# Minibinder edits against a MerR-type domain protein

The target is the HTH merR-type domain-containing protein of Embleya scabrispora, possibly a single domain of it.

Target sequence: MLDVAAVARRLGVGPRTVLVYHNRAKVYRREHGIAPGSPQVPGVLPEPDAVLGTRPCWYPSTIEEYIANRPGAGTGGGRPWGTRGD

Starting binder: MRLSKKEVKAYSKEMTDLLKKAKKNGGKFSKKNFKRMDHILGIFAMAPNGPKAMDKFLDNLPKDLEAILMKALQ

Co-folded model of the target and the binder:
Amino acid sequence: MLDVAAVARRLGVGPRTVLVYHNRAKVYRREHGIAPGSPQVPGVLPEPDAVLGTRPCWYPSTIEEYIANRPGAGTGGGRPWGTRGD
Amino acid sequence: MRLSKKEVKAYSKEMTDLLKKAKKNGGKFSKKNFKRMDHILGIFAMAPNGPKAMDKFLDNLPKDLEAILMKALQ
């Protein structure tokens, strides 16, 4: 299982960035009523597969899926995410 | 959808300003300001260069503002 530090290494970022994404993902799932076991939402760090004490942990396969689900690595442009079609 | 250097700077400044507003308001975001903060966090989560930009933002963020951000996301 991967702890926050191991996930950070796989993403190429610092552990604080992973913590921000983890905490944001919890808010996102709560606000959108996303049930446990639901398919991953692109760009939303998945729910931990285990919590050891207070430390979240993920299976490597869970994180590899998250990385694979990121949209548009080959697409250019500066259009902000979250701009709705309004 | 890669972020330009100008966009990264502008979004990072806006996040900092939102955090400063929260600090002045007892460490709490208004609903509107939290929605805007979350929107920007989502942009950085989705863009190919966004995670590295978030990393740099956090590295440069004053510790008191970082604490406010982490608490707001609980």

All structures and outcomes here come from prediction, and none is measured in an experiment.

## Mutant 1: I43L and L58F

The starting binder is the first reference. Its L58, in helix 3, lies against target R16, T17 and V20, while its I43 has no stable contact. With I43L and L58F, the modelled interface deteriorates. F58 loses T17 and a backbone hydrogen bond to R16, and binder F34, M54 and M70 also lose contacts. The ring may be too bulky, though the edits are not separated.

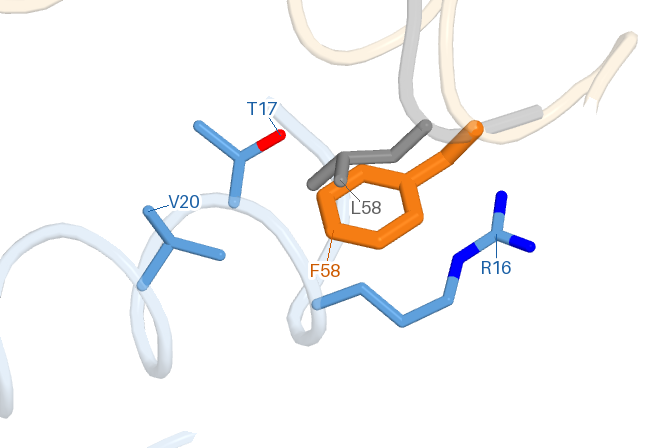
L58F beside target R16, T17 and V20, with the old side chain gray, the new one orange and target residues blue. Each close-up shows one of several predicted models, with close polar atoms joined by dashes; the text follows the consensus of the predictions, so the two can differ.

## Mutant 2: R2E

R2E reverses the charge of a binder loop residue that only grazes target G77. The calculation is indifferent. E2 finds no lasting partner, so its charge probably matters little.

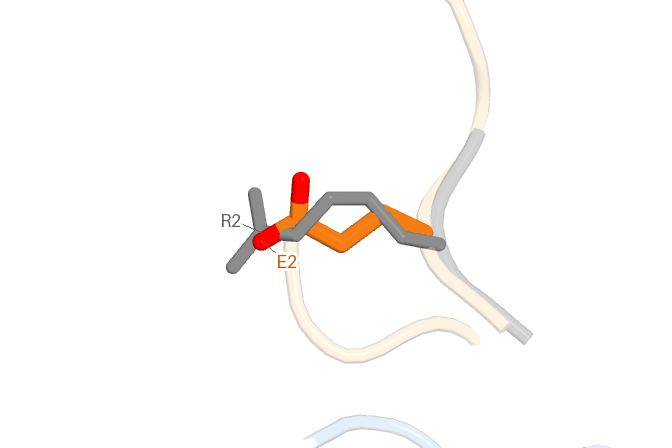
R2E, with the old binder overlaid on the new pose and no target residue near enough to draw.

## Mutant 3: E7L and D55S

Binder D55, in helix 3, touches target V13 and hydrogen-bonds to T17 and the G14 backbone; binder E7 has no regular partner. E7L with D55S comes out level with the reference. S55 keeps V13 and the G14 bond, suggesting that the lost T17 bond is dispensable.

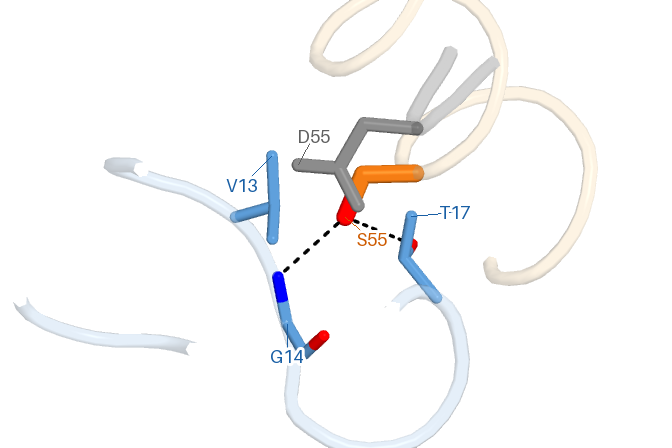
D55S with target V13, G14 and T17.

## Mutant 4: I43T and K52R

I43T changes an unengaged helix 2 position, and K52R replaces a helix 3 lysine bonded to the target G12 backbone. The modelled interface holds steady. R52 only brushes target G12 and V13, and binder F44 loses its backbone bond to target Y21. Neither hydrogen bond appears essential here.

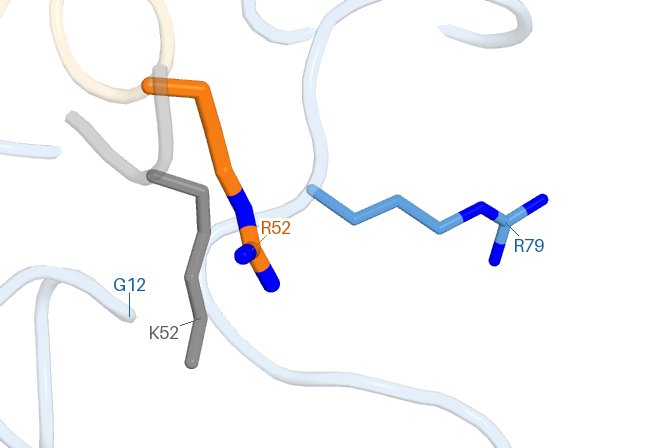
K52R with target G12 and R79.

## Mutant 5: Y11F

Y11F removes a hydroxyl from a helix 1 residue that makes no consistent target contact. The result is about the same. F11 also stays out of the interface, which likely explains why.

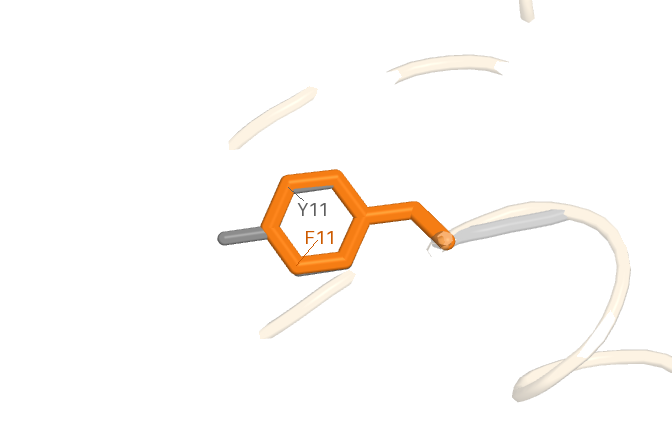
Y11F, with the old binder overlaid on the new pose and no target residue within drawing range.

## Mutant 6: E7D

E7D shortens a helix 1 acid that lacks a stable target partner. The calculation shows no preference. D7 keeps the charge and gains no lasting contact, and the starting binder remains the reference.

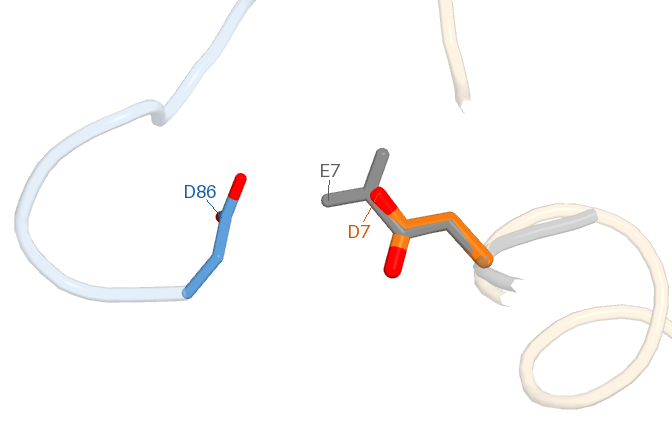
E7D and target D86, with the old binder overlaid on the new pose.

## Mutant 7: M70F

Binder M70, in helix 4, rests against target V20. With M70F, the modelled interface improves, and this mutant becomes the reference. F70 reaches target L19 as well as V20, although binder P51 loses target Y21. The rigid ring plausibly covers this hydrophobic patch more fully than methionine.

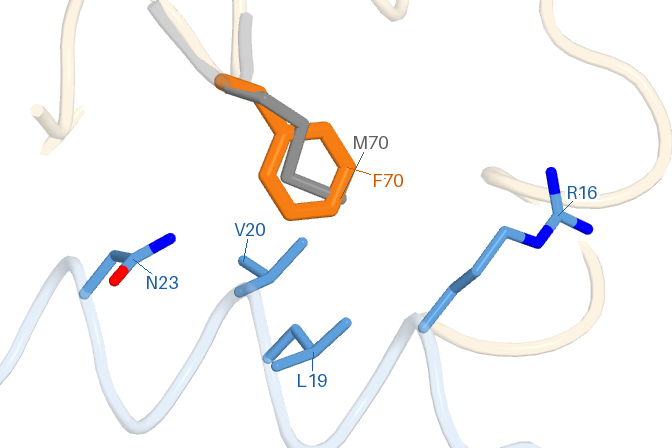
M70F with target R16, L19, V20 and N23.

## Mutant 8: L73V

L73V shortens a helix 4 side chain lying against target N23 and R24. The calculation disfavors it. V73 retains only N23, and binder L41, K52 and M54 lose contacts, while P51 regains target Y21. Valine branches closer to the backbone and may lack the reach this surface needs.

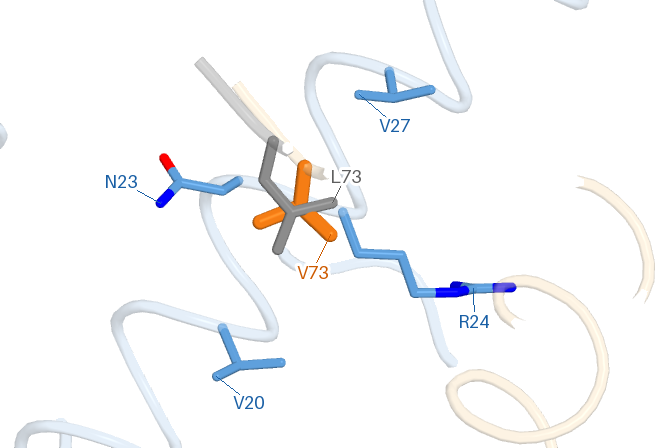
L73V with target V20, N23, R24 and V27.

## Mutant 9: L58Q

L58Q puts an amide where binder leucine meets target R16, T17 and V20. The modelled interface deteriorates. Q58 hydrogen-bonds to T17 and its backbone and still touches V20, but loses R16. The new bonds probably do not repay the lost nonpolar packing and the cost of taking an amide out of water.

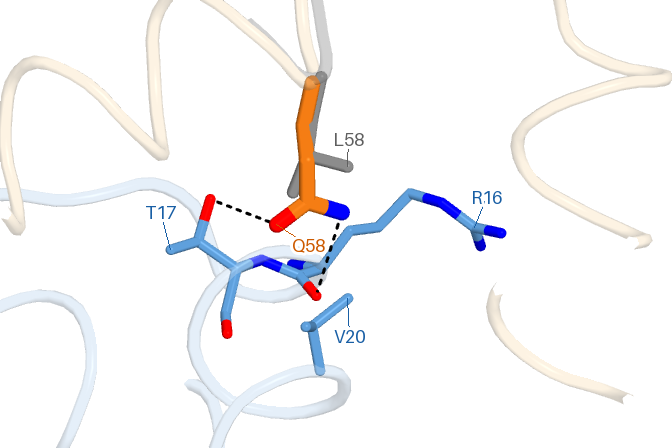
L58Q with target R16, T17 and V20.

## Mutant 10: A45E

Binder A45, in helix 2, touches only target Y21. A45E is favored by the calculation and joins M70F in the reference. E45 keeps Y21 while adding a salt bridge to target R24 and a hydrogen bond to target Y66. Glutamate seems long enough to reach polar partners that alanine leaves unused.

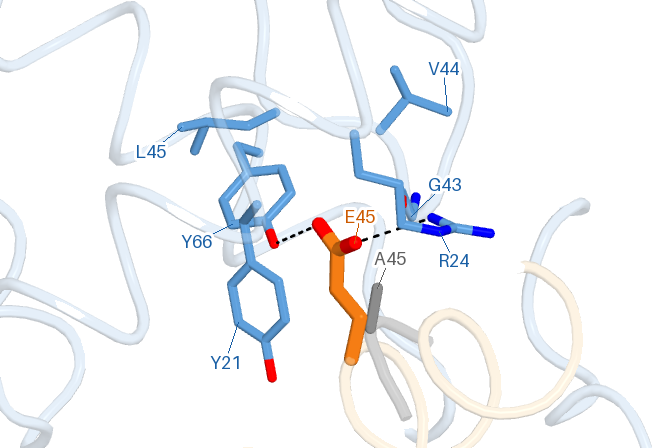
A45E with target Y21, R24, G43, V44, L45 and Y66.

## Mutant 11: I43N and L58D

In this reference, binder I43 contacts target W81, and binder L58 still covers target R16, T17 and V20. Under I43N and L58D, the modelled interface deteriorates sharply. N43 scarcely reaches W81, while D58 forms a salt bridge to R16 but gives up leucine's packing. Lost hydrophobic cover is the likely cost, consistent with L58Q, though I43N may contribute.

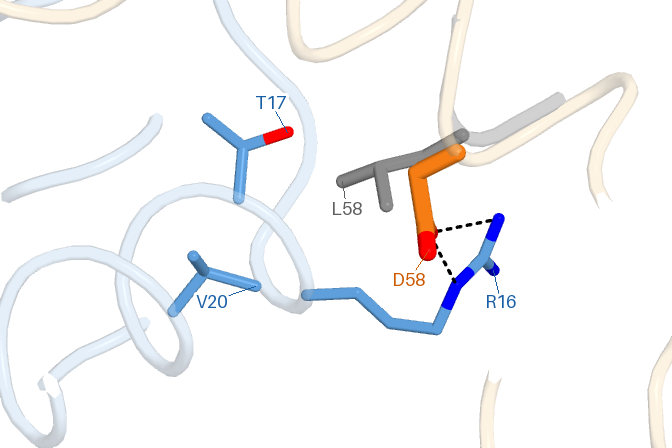
L58D with target R16, T17 and V20.

## Mutant 12: G42D

G42D adds an acid to helix 2, where glycine only skims target R24 and W81. The mutant roughly ties with the reference and is not kept. D42 forms a salt bridge to R24, but binder F34 loses target V27 and binder L73 loses target N23. Gains and losses may cancel, or R24, already paired with binder D38 and E45, may have little use for another acid.

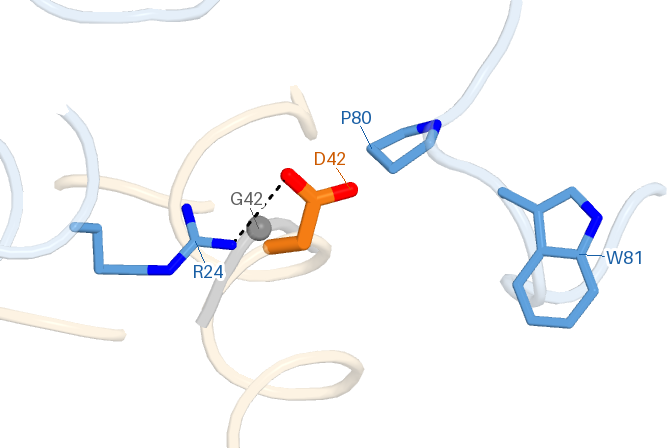
G42D with target R24, P80 and W81.

## Mutant 13: M54V and D55I

In helix 3, M54 lies against target T17, V20 and Y21, while D55 touches target V13 and bonds to G14 and T17. Together, M54V and D55I are strongly disfavored. The prediction cannot place the binder reliably, so there are no new contacts to interpret. Valine's shorter reach and isoleucine's lack of a polar group could each be responsible.

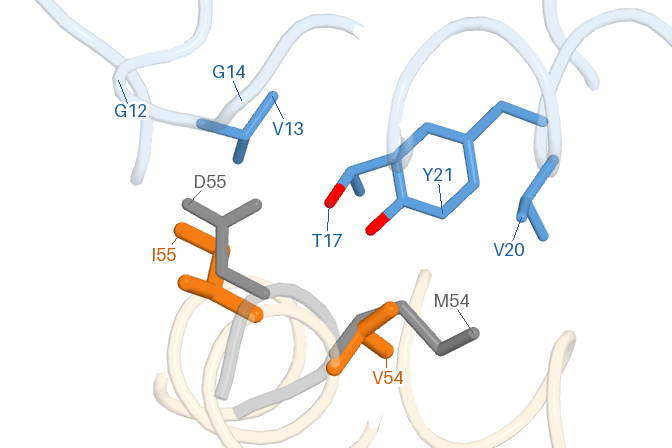
M54V and D55I with target G12, V13, G14, T17, V20 and Y21.

## Mutant 14: L73I

L73I swaps the binder leucine beside target N23 and R24 for its isomer. The modelled interface deteriorates. I73 touches target V20 and N23 but not R24, and binder F44 loses its bond to target Y21. Taken with L73V, this suggests that branching next to the backbone fits poorly even when size is preserved.

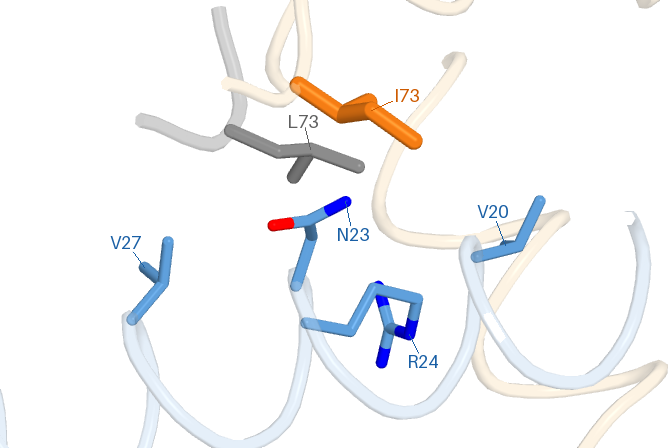
L73I with target V20, N23, R24 and V27.

## Mutant 15: D38M and I43Q

In helix 2, D38 holds target R24 through a salt bridge and a backbone hydrogen bond, and I43 contacts target W81. The calculation favors D38M with I43Q, and both enter the reference. M38 lies along target R24 and V27, Q43 has no persistent contact, and binder L41 shifts from target R24 to V20. With binder E45 already pairing with R24, nonpolar cover may be worth more than a second acid, but neither edit is tested alone.

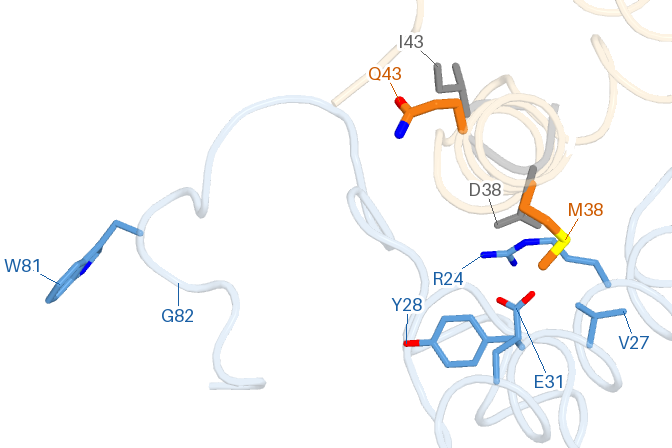
D38M and I43Q with target R24, V27, Y28, E31, W81 and G82.

## Mutant 16: T16V

T16V replaces a hydroxyl with a methyl at a helix 1 position with no regular target partner. The modelled interface is essentially unchanged, and the reference stands. V16 is equally uninvolved, which probably accounts for the tie.

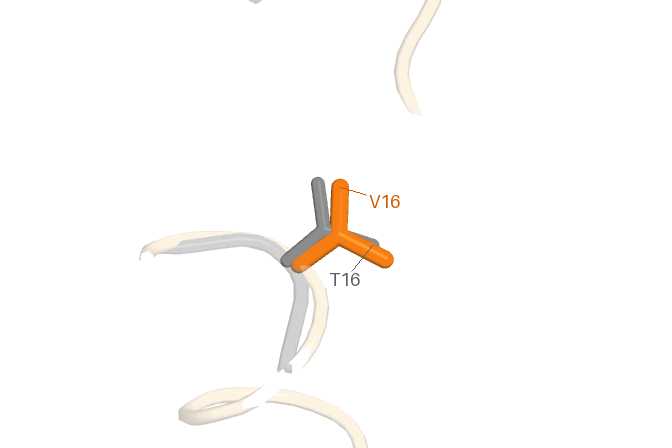
T16V, with no target residue close enough to show.

## Mutant 17: D55K

D55K reverses the charge of the binder residue that touches target V13 and bonds to T17 and the G14 backbone. This edit is disfavored. K55 keeps only V13. Aspartate and serine can both accept a hydrogen bond from a backbone amide, whereas lysine's side chain cannot, so the lost G14 bond is a likely cause.

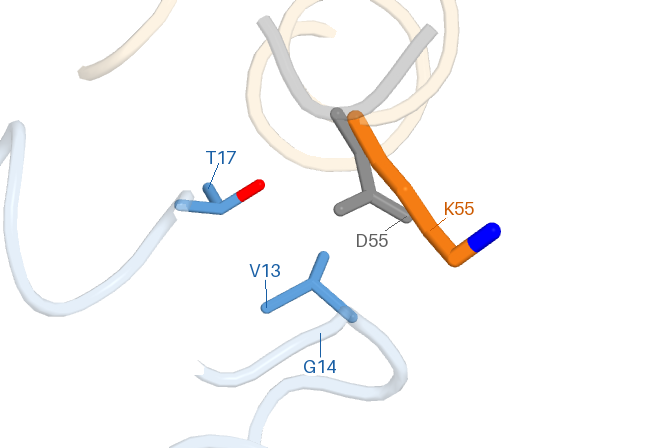
D55K with target V13, G14 and T17.

## Mutant 18: E45Q and M46I

Binder E45 now touches target Y21, G43 and Y66, forms a salt bridge to R24, and hydrogen-bonds to Y66 and the L45 backbone. Its neighbor M46 meets target G43 and P71. With E45Q and M46I, the modelled interface deteriorates greatly. Q45 hydrogen-bonds to target R24, Y66 and the G43 backbone, but the salt bridge and L45 bond are gone; I46 keeps only P71. The missing charge is a plausible cause, though the effect of M46I cannot be separated.

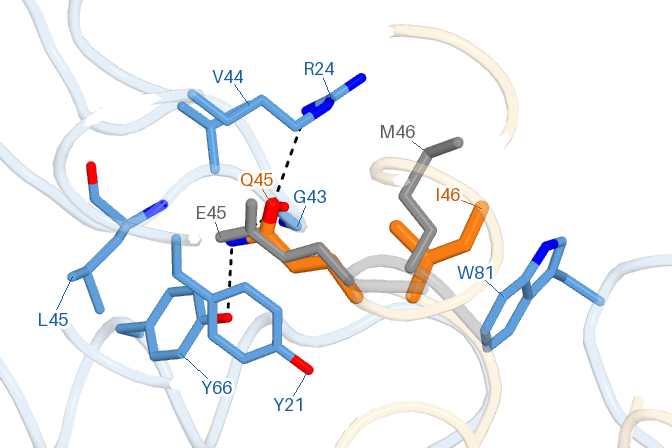
E45Q and M46I with target Y21, R24, G43, V44, L45, Y66 and W81.

## Mutant 19: E45Y

E45Y places an aromatic ring where binder glutamate links target R24, Y66 and the L45 backbone. The calculation strongly disfavors it. Y45 contacts target Y21, R24, G43 and V44 and bonds to the Y21 and L45 backbones, yet loses Y66 and the salt bridge. Binder L41 also loses target V20. Broad contact apparently cannot replace a well-placed negative charge.

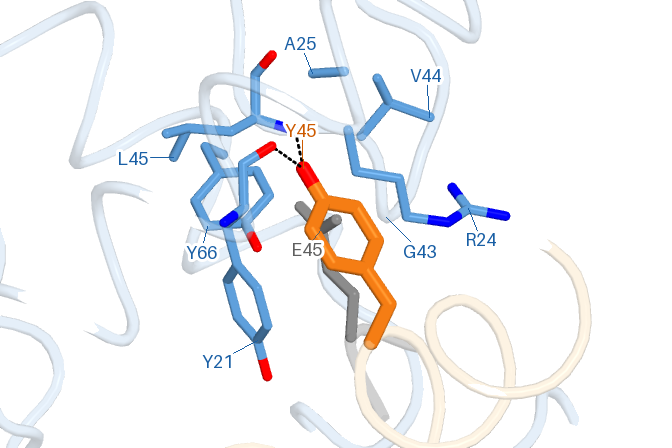
E45Y with target Y21, R24, A25, G43, V44, L45 and Y66.

## The design with D38M, I43Q, A45E and M70F

The best design overall is mutant 15. Its interface is confidently predicted and is greatly favored over that of the starting binder.

Final binder: MRLSKKEVKAYSKEMTDLLKKAKKNGGKFSKKNFKRMMHILGQFEMAPNGPKAMDKFLDNLPKDLEAILFKALQ

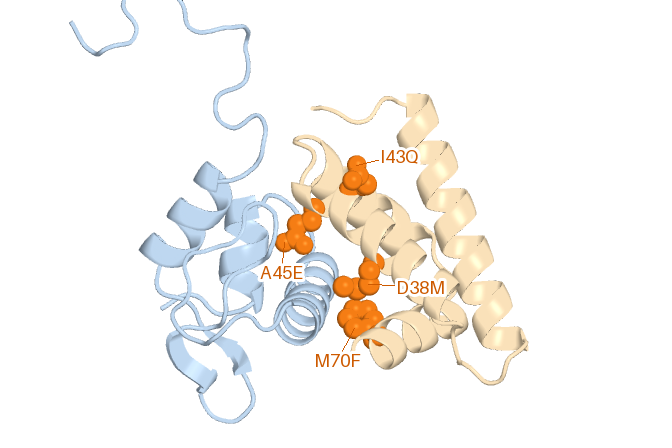
The final complex, with the target pale blue, the binder pale orange and side chains that differ from the start as orange spheres.

## What this target wants from a binder

The predictions favor well-fitted nonpolar side chains along the target helix from R16 to V27. At binder position 58, leucine is preferred to glutamine, and mutants carrying phenylalanine or aspartate alongside a position 43 edit also fall behind. Position 70 benefits from phenylalanine over target L19 and V20, and position 73 prefers leucine to valine or isoleucine. Methionine at 38, over target R24 and V27, is favored at least in combination with Q43.

Two polar anchors accompany this packing. Binder position 45 favors glutamate, which links target R24, Y66 and the L45 backbone. Position 55 appears to need a small hydrogen-bond acceptor, aspartate or serine, facing the target G14 backbone.

The calculations argue against removing either anchor or trading the packing at binder position 58 for polar bonds. They show no gain from another acid near target R24 at binder position 42, or from the edits tried at binder positions 2, 7, 11 and 16.